# Nanobody design against the chaperone modulatory protein CbpM

The nanobody covers a largely helical surface of CbpM, a chaperone modulatory protein from Gammaproteobacteria. One helix offers neighboring arginines at one end and glutamates farther along, with tryptophans on either side of the site. All structures here are computed, and each statement about binding is a prediction drawn from the modeled interface, not a measurement.

Target sequence: MMSTLVRITVSEFCEQEGLSRRTVAELVECDVARPLNEGSAADWQFDATGVHWMKRAIRLQRDFELDWVTVATMIDLLRQRERLLKENQNLRRQLGRFLKSEEH

Starting nanobody: QVQLVESGGGLVQAGGSLRLSCAVSGRTFSDYFYGWFRQAPGKEREFVAGISGRSGFTYVADSAKGRFTISRDNAKNSVYLQMDSLKPEDTALYYCAAVKAGVSGDGDSASAYQYWGQGTQVTVSS

Co-folded model of the target and the binder:
């Protein structure tokens, strides 16, 4: 599926998840997600990545009854972990190509 | 704590305009989300519009979209509601409310807000 076909407005997301617009505004201000477009929150749209992190943040808040600042810190750590895992995977592939090259 | 004082209400003819003001004191203005609510006789308090004190981005209830604009002035510690194209249905007591940013809650419901003003009456005559 193309990313342009998985765009959701703030209104659609709020209706889908049973959330207020203030909740989405909190998530954006805490850098959990960035809207694809600038301007009024009423016109914000999010792609699949933004939706993914917002849904994870909402789950953490509901499961642990945390404030949004604490949730955002946890999301930051989860993103960092995913980035480091991908770097590790890439370095292992590069090392594997190097080791195969040196064997031959 | 946070103190909120509304002003600018009054009597206006249908189709007219009013600007409500909310003076905020007691705490750092930019640490809060602000909302305007209204309550008509016999009805529940209803969300109208909200604004972040920090970023200034806004959100407006569907019933007010296109007619009402919320804004803020951090230098004056004030929140404003510009109401245009007023209808008799807009007649209500209008409240300014605040909640500290980062506090989770049930969104735009009145129960999600910590501090409230005493309200300013808006009456729209036909």
């Amino acid at each position: 599926m193309m990313s342009t076909l998985v765009r959701i407005t703030v209104s659609e997301f709020c209706e889908q998840e049973g959330l207020s617009r203030r909740t989405v505004a909190e998530l954006v201000e805490c850098d959990v997600a960035r809207p694809l477009n600038e301007g009024s929150a009423a016109d914000w749209q999010f792609d699949a990545t933004g939706v993914h992190w917002m849904k994870r943040a909402i789950r953490l808040q509901r499961d642990f009854e945390l404030d949004w600042v604490t949730v955002a810190t946890m999301i930051d750590l989860l993103r960092q972990r995913e980035r480091l895992l991908k770097e590790n995977q890439n370095l292992r592939r590069q090392l594997g190509r190097f080791l195969k090259s040196e064997e031959h | 704590q946070v103190q909120l004082v509304e002003s600018g209400g009054g009597l206006v003819q249908a189709g007219g305009s009013l600007r409500l003001s909310c003076a905020v004191s007691g705490r750092t203005f930019s640490d809060y989300f602000y909302g305007w609510f209204r309550q008509a006789p016999g009805k529940e308090r209803e969300f109208v519009a909200g604004i972040s004190g920090r970023s200034g981005f806004t959100y407006v209830a569907d019933s007010a979209k296109g007619r009402f604009t919320i804004s803020r002035d951090n230098a004056k510690n004030s929140v404003y509601l510009q109401m245009d194209s007023l209808k008799p249905e807009d007649t209500a007591l209008y409240y300014c409310a605040a909640v500290k940013a980062g506090v989770s809650g049930d969104g735009d419901s009145a129960s999600a807000y910590q501090y409230w003003g005493q309200g300013t009456q808006v009456t729209v005559s036909s």

Numbering is sequential along each chain and follows no antibody scheme. At the start, the binder's CDR1 lays F33 against the target helix. CDR2 surrounds target E29 with S52, R54 and S55, and adds the rings of F57 and Y59. CDR3 reaches target R22, E26, Q61 and W68, often through its backbone.

1. Y59E puts glutamate in place of a CDR2 tyrosine that rests against target R21 and R22. Predicted binding is far weaker, and the mutant has no reliable modeled pose. An acid might seem suited to arginines, but charge alone apparently does not make up for the ring here.

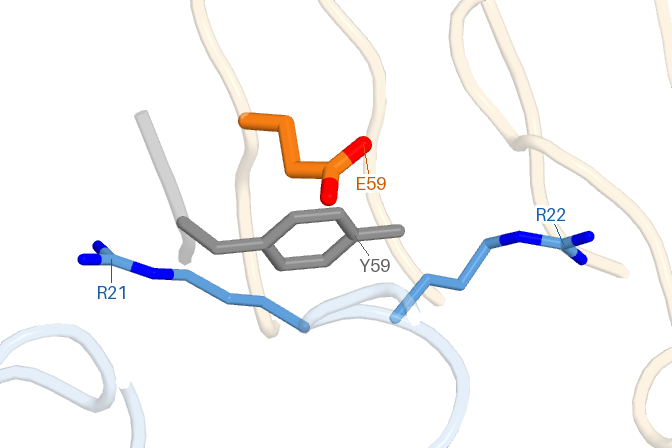
Y59E beside target R21 and R22, with the old side chain gray, the new one orange and target residues blue. In every panel, a dashed line is a polar contact in that particular model; only those that persist from model to model count as bonds in the text.

2. Y59M replaces the same tyrosine, next to target R21 and R22, with a flexible, nonpolar methionine. The mutant ranks far worse. It cannot be placed with confidence, which suggests that hydrophobicity alone does not reproduce the tyrosine's fit.

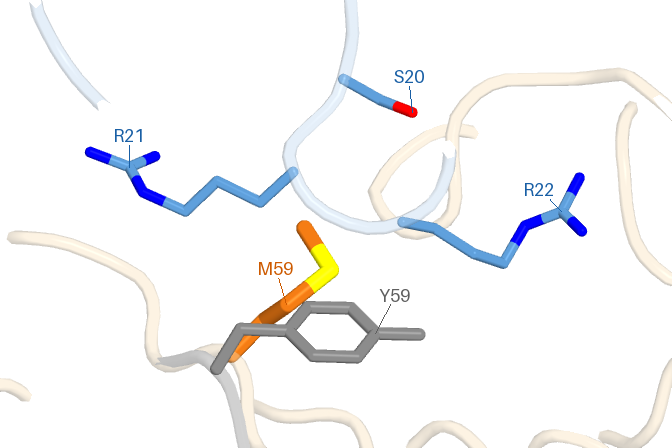
Y59M laid onto the earlier design's pose, near target S20, R21 and R22.

3. S104P changes a CDR3 serine that hydrogen-bonds to target Q61 and lies against Q61 and W68. Computed binding goes up, making this the best design so far. Proline gives up the hydrogen bond and contacts target Q61 and D67, while binder G105 and G107 gain backbone hydrogen bonds to target R22 and S20, respectively. Its ring restricts the backbone and may hold the loop in a shape that suits this surface.

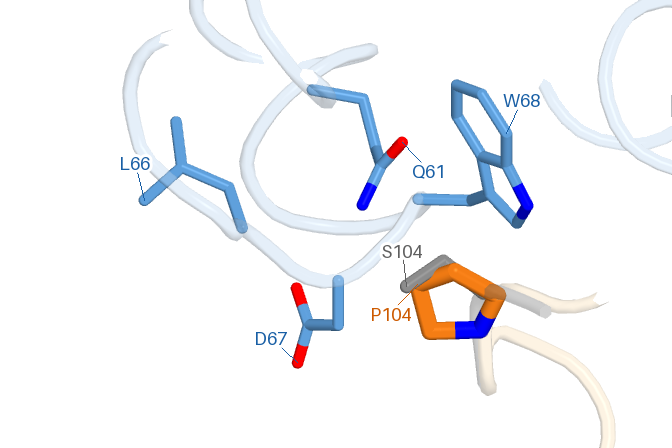
S104P with target Q61, L66, D67 and W68.

4. D106Y and A112S alter CDR3 residues that only graze target S20 and R22, respectively. The pair is expected to reduce affinity. Y106 brushes target G18, L19, S20 and Q61, and S112 remains marginal. Binder F33 loses contact with target E29, P104 with target D67, and G105 its bond to target R22. The loop may be displaced, though neither change can be singled out.

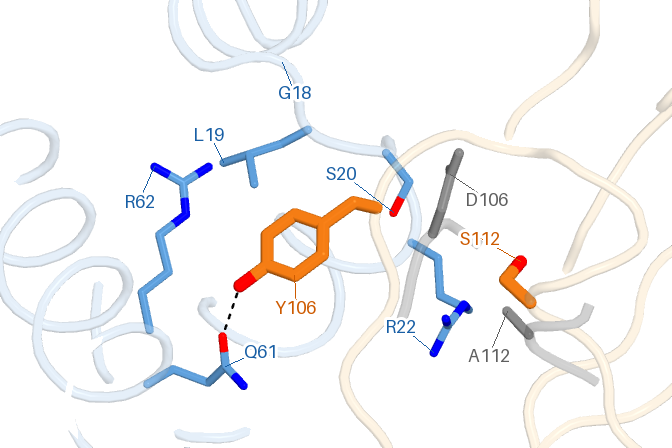
D106Y and A112S with target G18, L19, S20, R22, Q61 and R62.

5. G107Q and A112W enlarge two CDR3 residues: the glycine whose backbone bonds to target S20, and the alanine at the fringe of target R22. Computed binding goes down sharply. No dependable pose emerges, so crowding by either side chain is only a possibility.

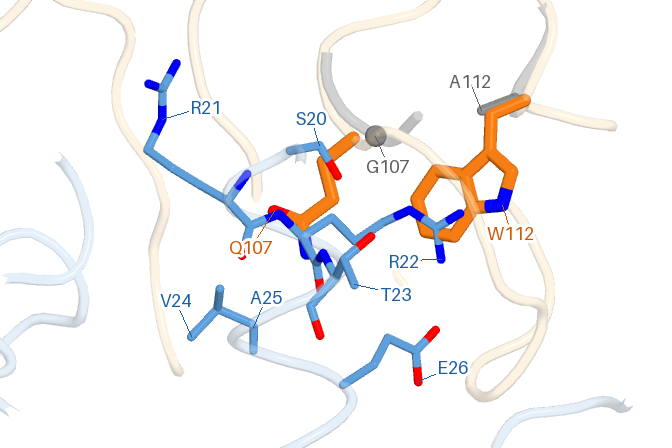
G107Q and A112W overlaid on the earlier design's pose, along target S20 through E26.

6. Y59R puts arginine where the binder's tyrosine meets target R21 and R22. This is predicted to diminish binding greatly, and the placement becomes uncertain. Repulsion between like charges plausibly adds to the cost of lost packing.

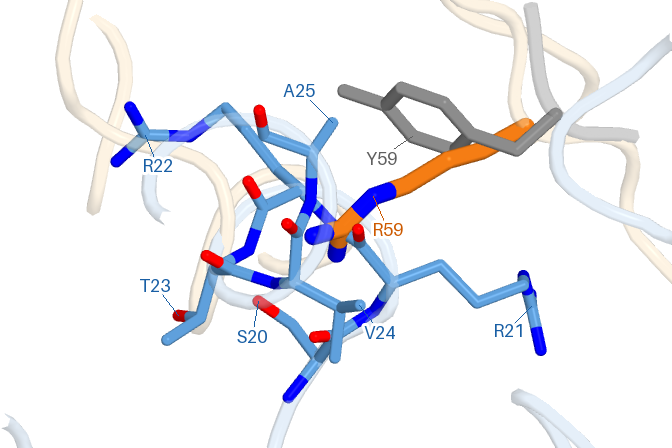
Y59R laid onto the earlier design's pose, beside target S20 through A25.

7. F57Y adds a hydroxyl to a CDR2 ring that now touches target V28, E29 and W44, while D108S replaces a CDR3 aspartate salt-bridged to target R21. The mutant ranks worse. Y57 keeps target V28 and W44 but loses E29, and S108 merely skims target S20. Either the missing salt bridge or the altered ring contact could be responsible.

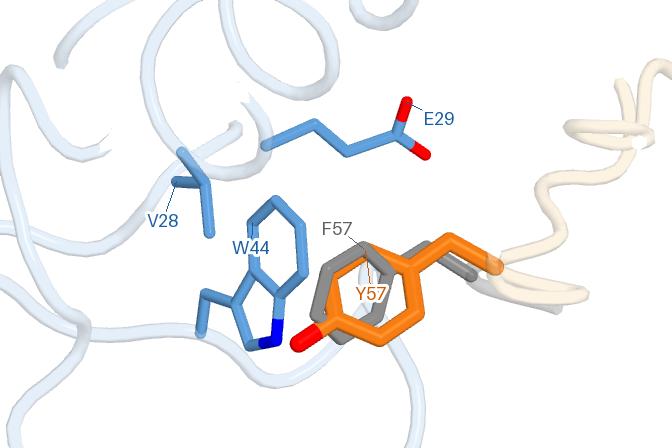
F57Y with target V28, E29 and W44.

8. G107N gives an amide side chain to the glycine that bonds to target S20 through its backbone. Predicted binding is weaker. Yet N107 keeps that bond, nestles against target S20 and R22, and hydrogen-bonds to the backbone of target R21. These contacts do not explain the decline; the loop may prefer glycine's conformational freedom.

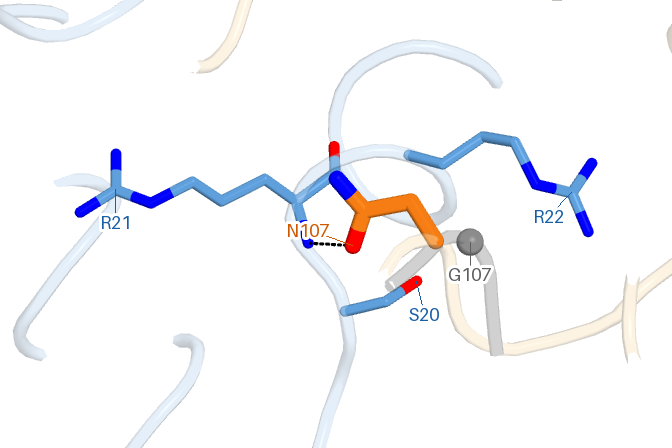
G107N with target S20, R21 and R22.

9. K100E reverses the charge of a CDR3 lysine in faint contact with target E26. Computed binding is essentially unchanged, and the change is not kept. E100 only grazes target R22 and E26, so its charge probably matters little. Binder F33 loses its contact with target E29, and binder R54 its bond to that residue's backbone, at no evident net cost.

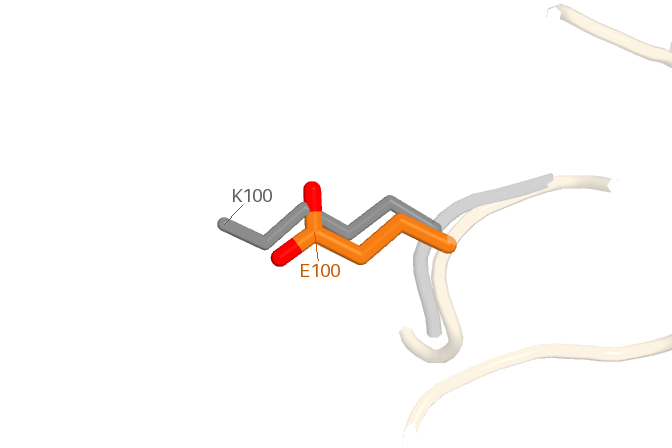
K100E, with no target residue near enough to be drawn.

10. G102F and D106I both fall in CDR3, where the backbone of G102 hydrogen-bonds to target E26 and to the backbone of target W68, and D106 lightly touches target S20. The mutant ranks far worse and yields no trustworthy pose. A phenyl ring may block the close backbone approach at 102, but its effect cannot be separated from that of D106I.

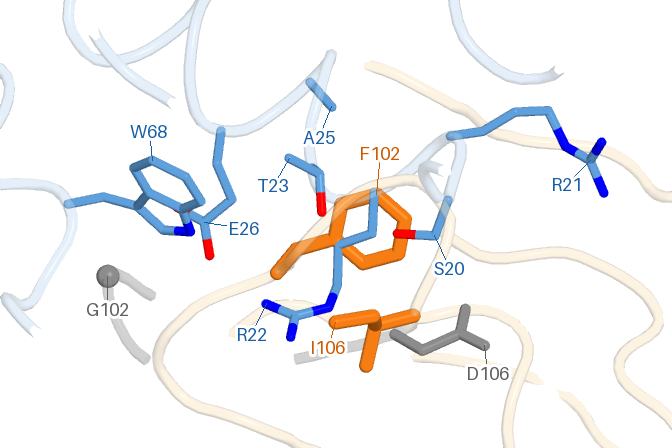
G102F and D106I overlaid on the earlier design's pose, with target residues including S20, R22, E26 and W68.

11. A101S adds a hydroxyl to a CDR3 alanine that just reaches target E26. The mutant ranks about the same and is not carried forward. Serine makes equally little contact, apparently finding no useful hydrogen bond.

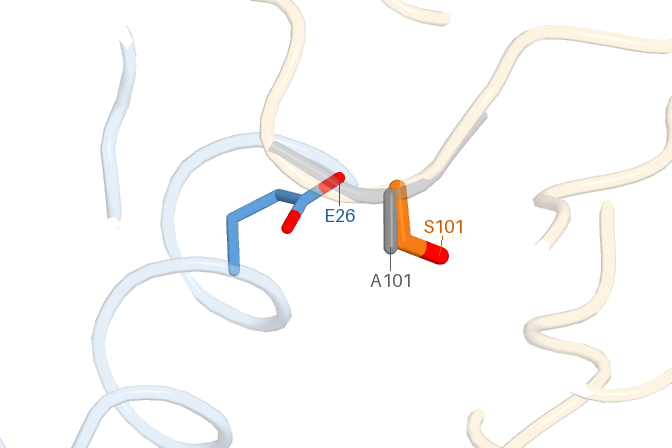
A101S beside target E26.

12. D108E lengthens the CDR3 acid that forms a salt bridge with target R21. The change is expected to enhance affinity, and it joins S104P in the best design so far. The bridge persists, although binder V99 no longer rests on target R22. The extra methylene may let the charges meet more comfortably, but the contacts alone show no gain.

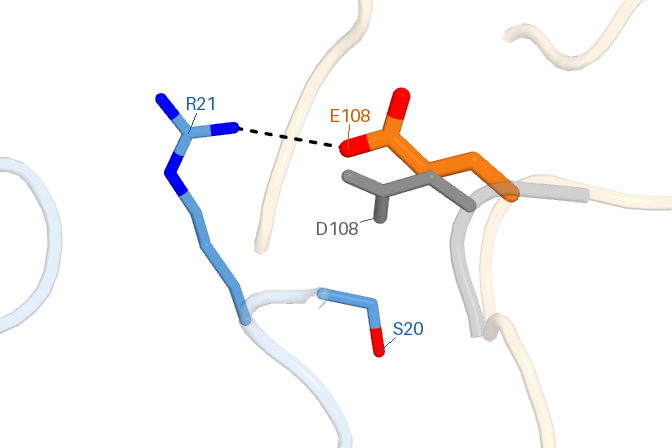
D108E with target S20 and R21.

13. V103D introduces an acid at a CDR3 valine whose backbone hydrogen-bonds to target R22. Computed binding goes down. The backbone bond survives, no salt bridge forms, and binder P104 loses contact with target D67. Aspartate may pay for shedding water without gaining a charged partner, or it may unsettle the loop.

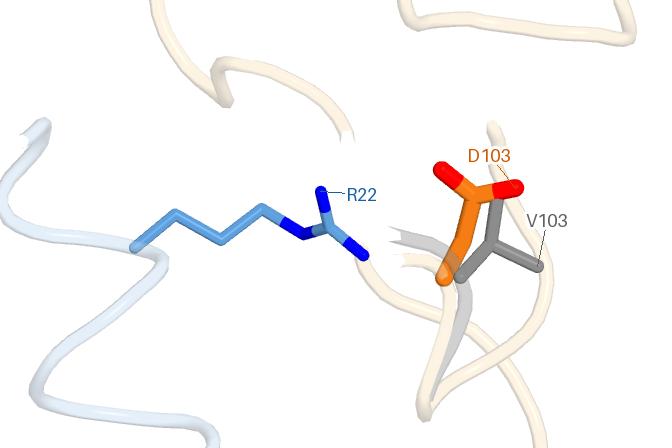
V103D beside target R22.

14. S52H puts histidine in place of a small CDR2 serine that hydrogen-bonds to target E29. Predicted binding is much weaker. H52 touches that glutamate without bonding to it, and binder S55 also loses its bond there. Binder F33 leaves target A25 and E26, though K100 gains a backbone bond to target R22. The ring seems too bulky for this tight polar cluster.

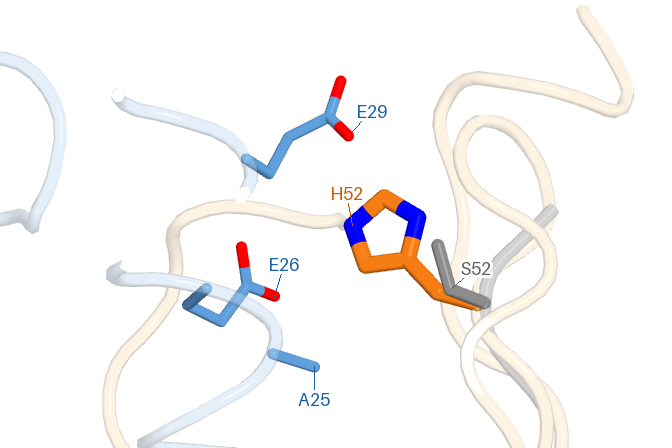
S52H with target A25, E26 and E29.

15. F33H substitutes a smaller, polar ring for the CDR1 phenylalanine spanning target R22, A25, E26 and E29. It is predicted to diminish binding. H33 stays against target R22 and E26 and gains a hydrogen bond to E26, but loses A25 and E29. A larger, less polar ring appears to be worth more than that bond.

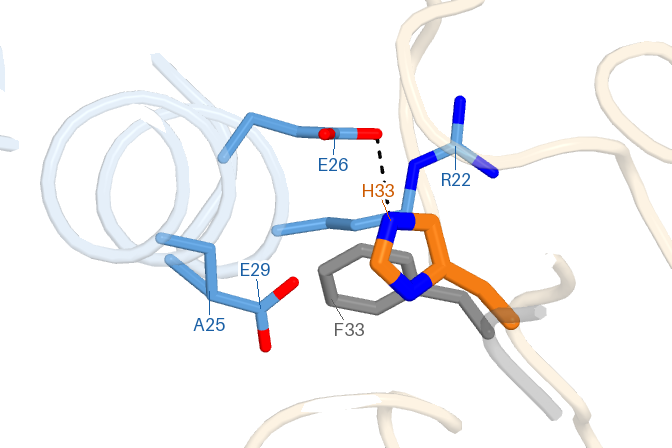
F33H with target R22, A25, E26 and E29.

16. G107I places a branched, nonpolar side chain on the CDR3 glycine bonded to target S20. The mutant ranks far worse, with no convincing pose. Isoleucine strongly limits backbone angles, so the result fits the idea that this position needs a small, pliable residue.

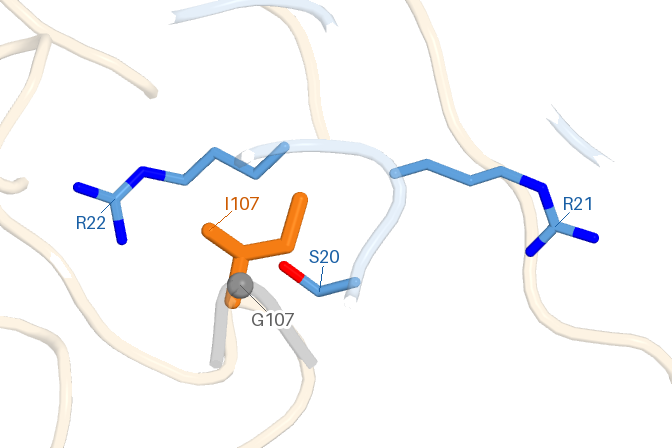
G107I laid onto the earlier design's pose, near target S20, R21 and R22.

17. F33W enlarges the ring lying across target R22, A25, E26 and E29, and Y59D puts a short acid in place of the tyrosine on target R21 and R22. Together they are predicted to boost binding greatly, and both enter the best design so far. W33 now rests on target R22 and D59 on target R21. Binder T58 and K100 gain backbone bonds to target R21 and R22, respectively, and binder V99 returns to R22, while binder E108 loses its salt bridge. Tryptophan's broad face may support the arginine well enough to make the tyrosine dispensable. That would fit the poor results of lone replacements at 59, but neither change is tested separately.

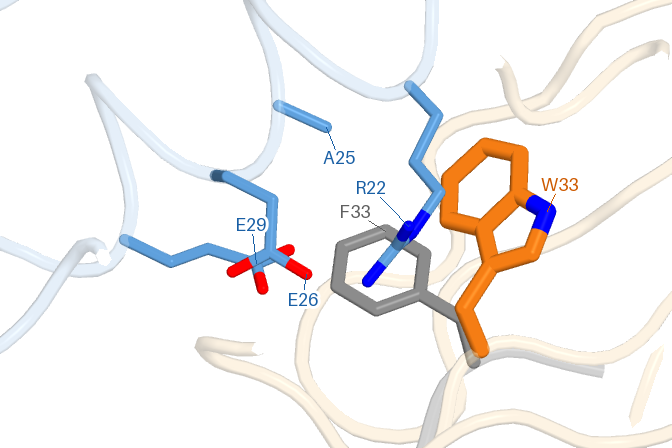
F33W with target R22, A25, E26 and E29.

18. S52G removes the hydroxyl bonded to target E29, and F57M replaces a ring now set against target V10, R21, A25 and W44. Predicted binding is weaker. M57 keeps those neighbors and adds target A41, but G52 makes no stable contact. Binder R54 loses its bond to the backbone of target E29, and K100 its backbone bond to target R22. A loosened polar cluster is a plausible cause, although methionine may contribute.

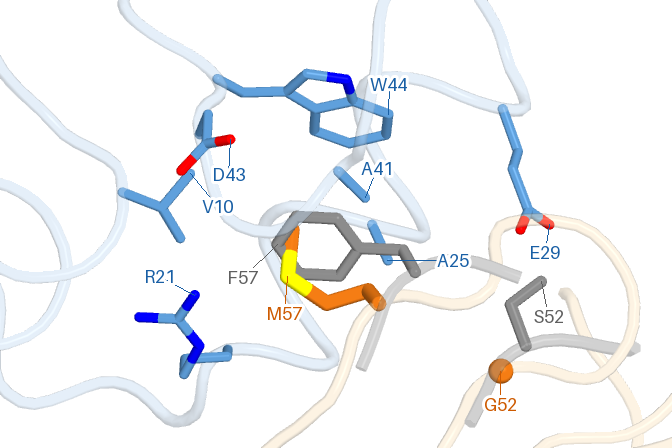
F57M and S52G with target residues including V10, R21, A25, E29, A41 and W44.

19. T58E in CDR2 and G107Q in CDR3 change residues whose backbones bond to target R21 and S20, respectively. Computed binding goes down steeply. Both bonds disappear, leaving E58 scarcely touching target R21 and Q107 leaning on target R22. Binder V99 and K100 lose their hold on that same R22, while F57 gains target A41. Glutamine may intrude on the arginine's surroundings, consistent with the other replacements at 107, but the share due to T58E is unknown.

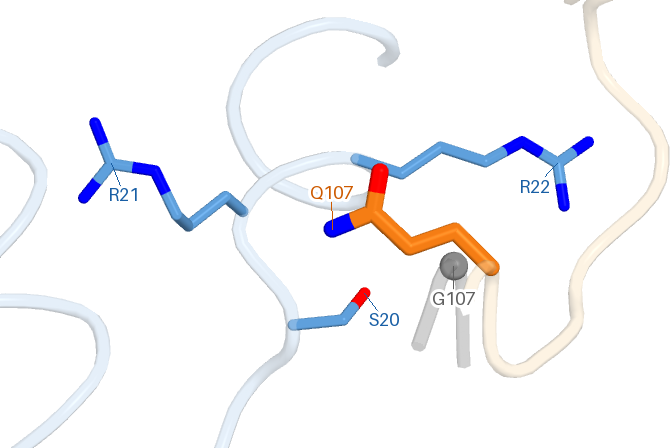
G107Q with target S20, R21 and R22.

The best design overall is mutant 17, which carries F33W, Y59D, S104P and D108E. It ranks far better than the starting nanobody, and its interface is modeled with confidence.

Final nanobody: QVQLVESGGGLVQAGGSLRLSCAVSGRTFSDYWYGWFRQAPGKEREFVAGISGRSGFTDVADSAKGRFTISRDNAKNSVYLQMDSLKPEDTALYYCAAVKAGVPGDGESASAYQYWGQGTQVTVSS

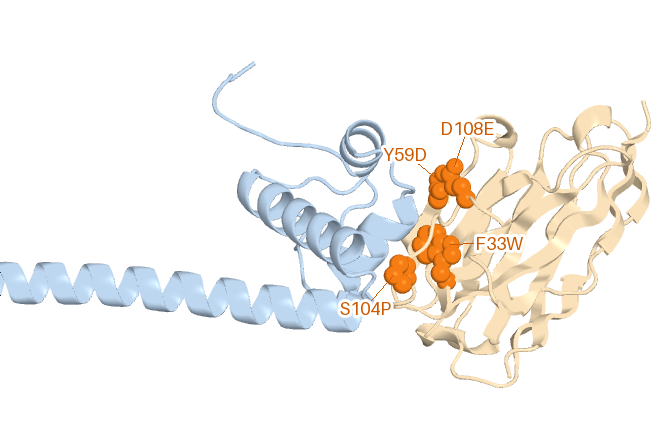
The whole final complex, with the target pale blue, the binder pale orange and side chains that differ from the start as orange spheres.

The predictions favor a binder that wraps target R21 and R22 in close packing and backbone hydrogen bonds. Tryptophan at binder position 33 and aspartate at 59 are favored as a pair, with F57 lying between the target helix and target W44. Around target E29, the favored binder keeps small hydroxyl side chains at 52 and 55 and a salt-bridging arginine at 54, although the last two are never varied.

In CDR3, the predictions favor proline at 104, valine at 103 and glycine at 107, and probably glycine at 102, in a loop whose backbone meets target S20, R22, E26 and W68. Glutamate is preferred to aspartate at 108 when compared directly, though its salt bridge is absent from the final model. Positions 100 and 101 tolerate the changes tried. The predictions argue against bulk at 52 or 107, histidine at 33, and lone swaps of Y59 for glutamate, methionine or arginine. They also caution against adding an acid simply because a target arginine is near.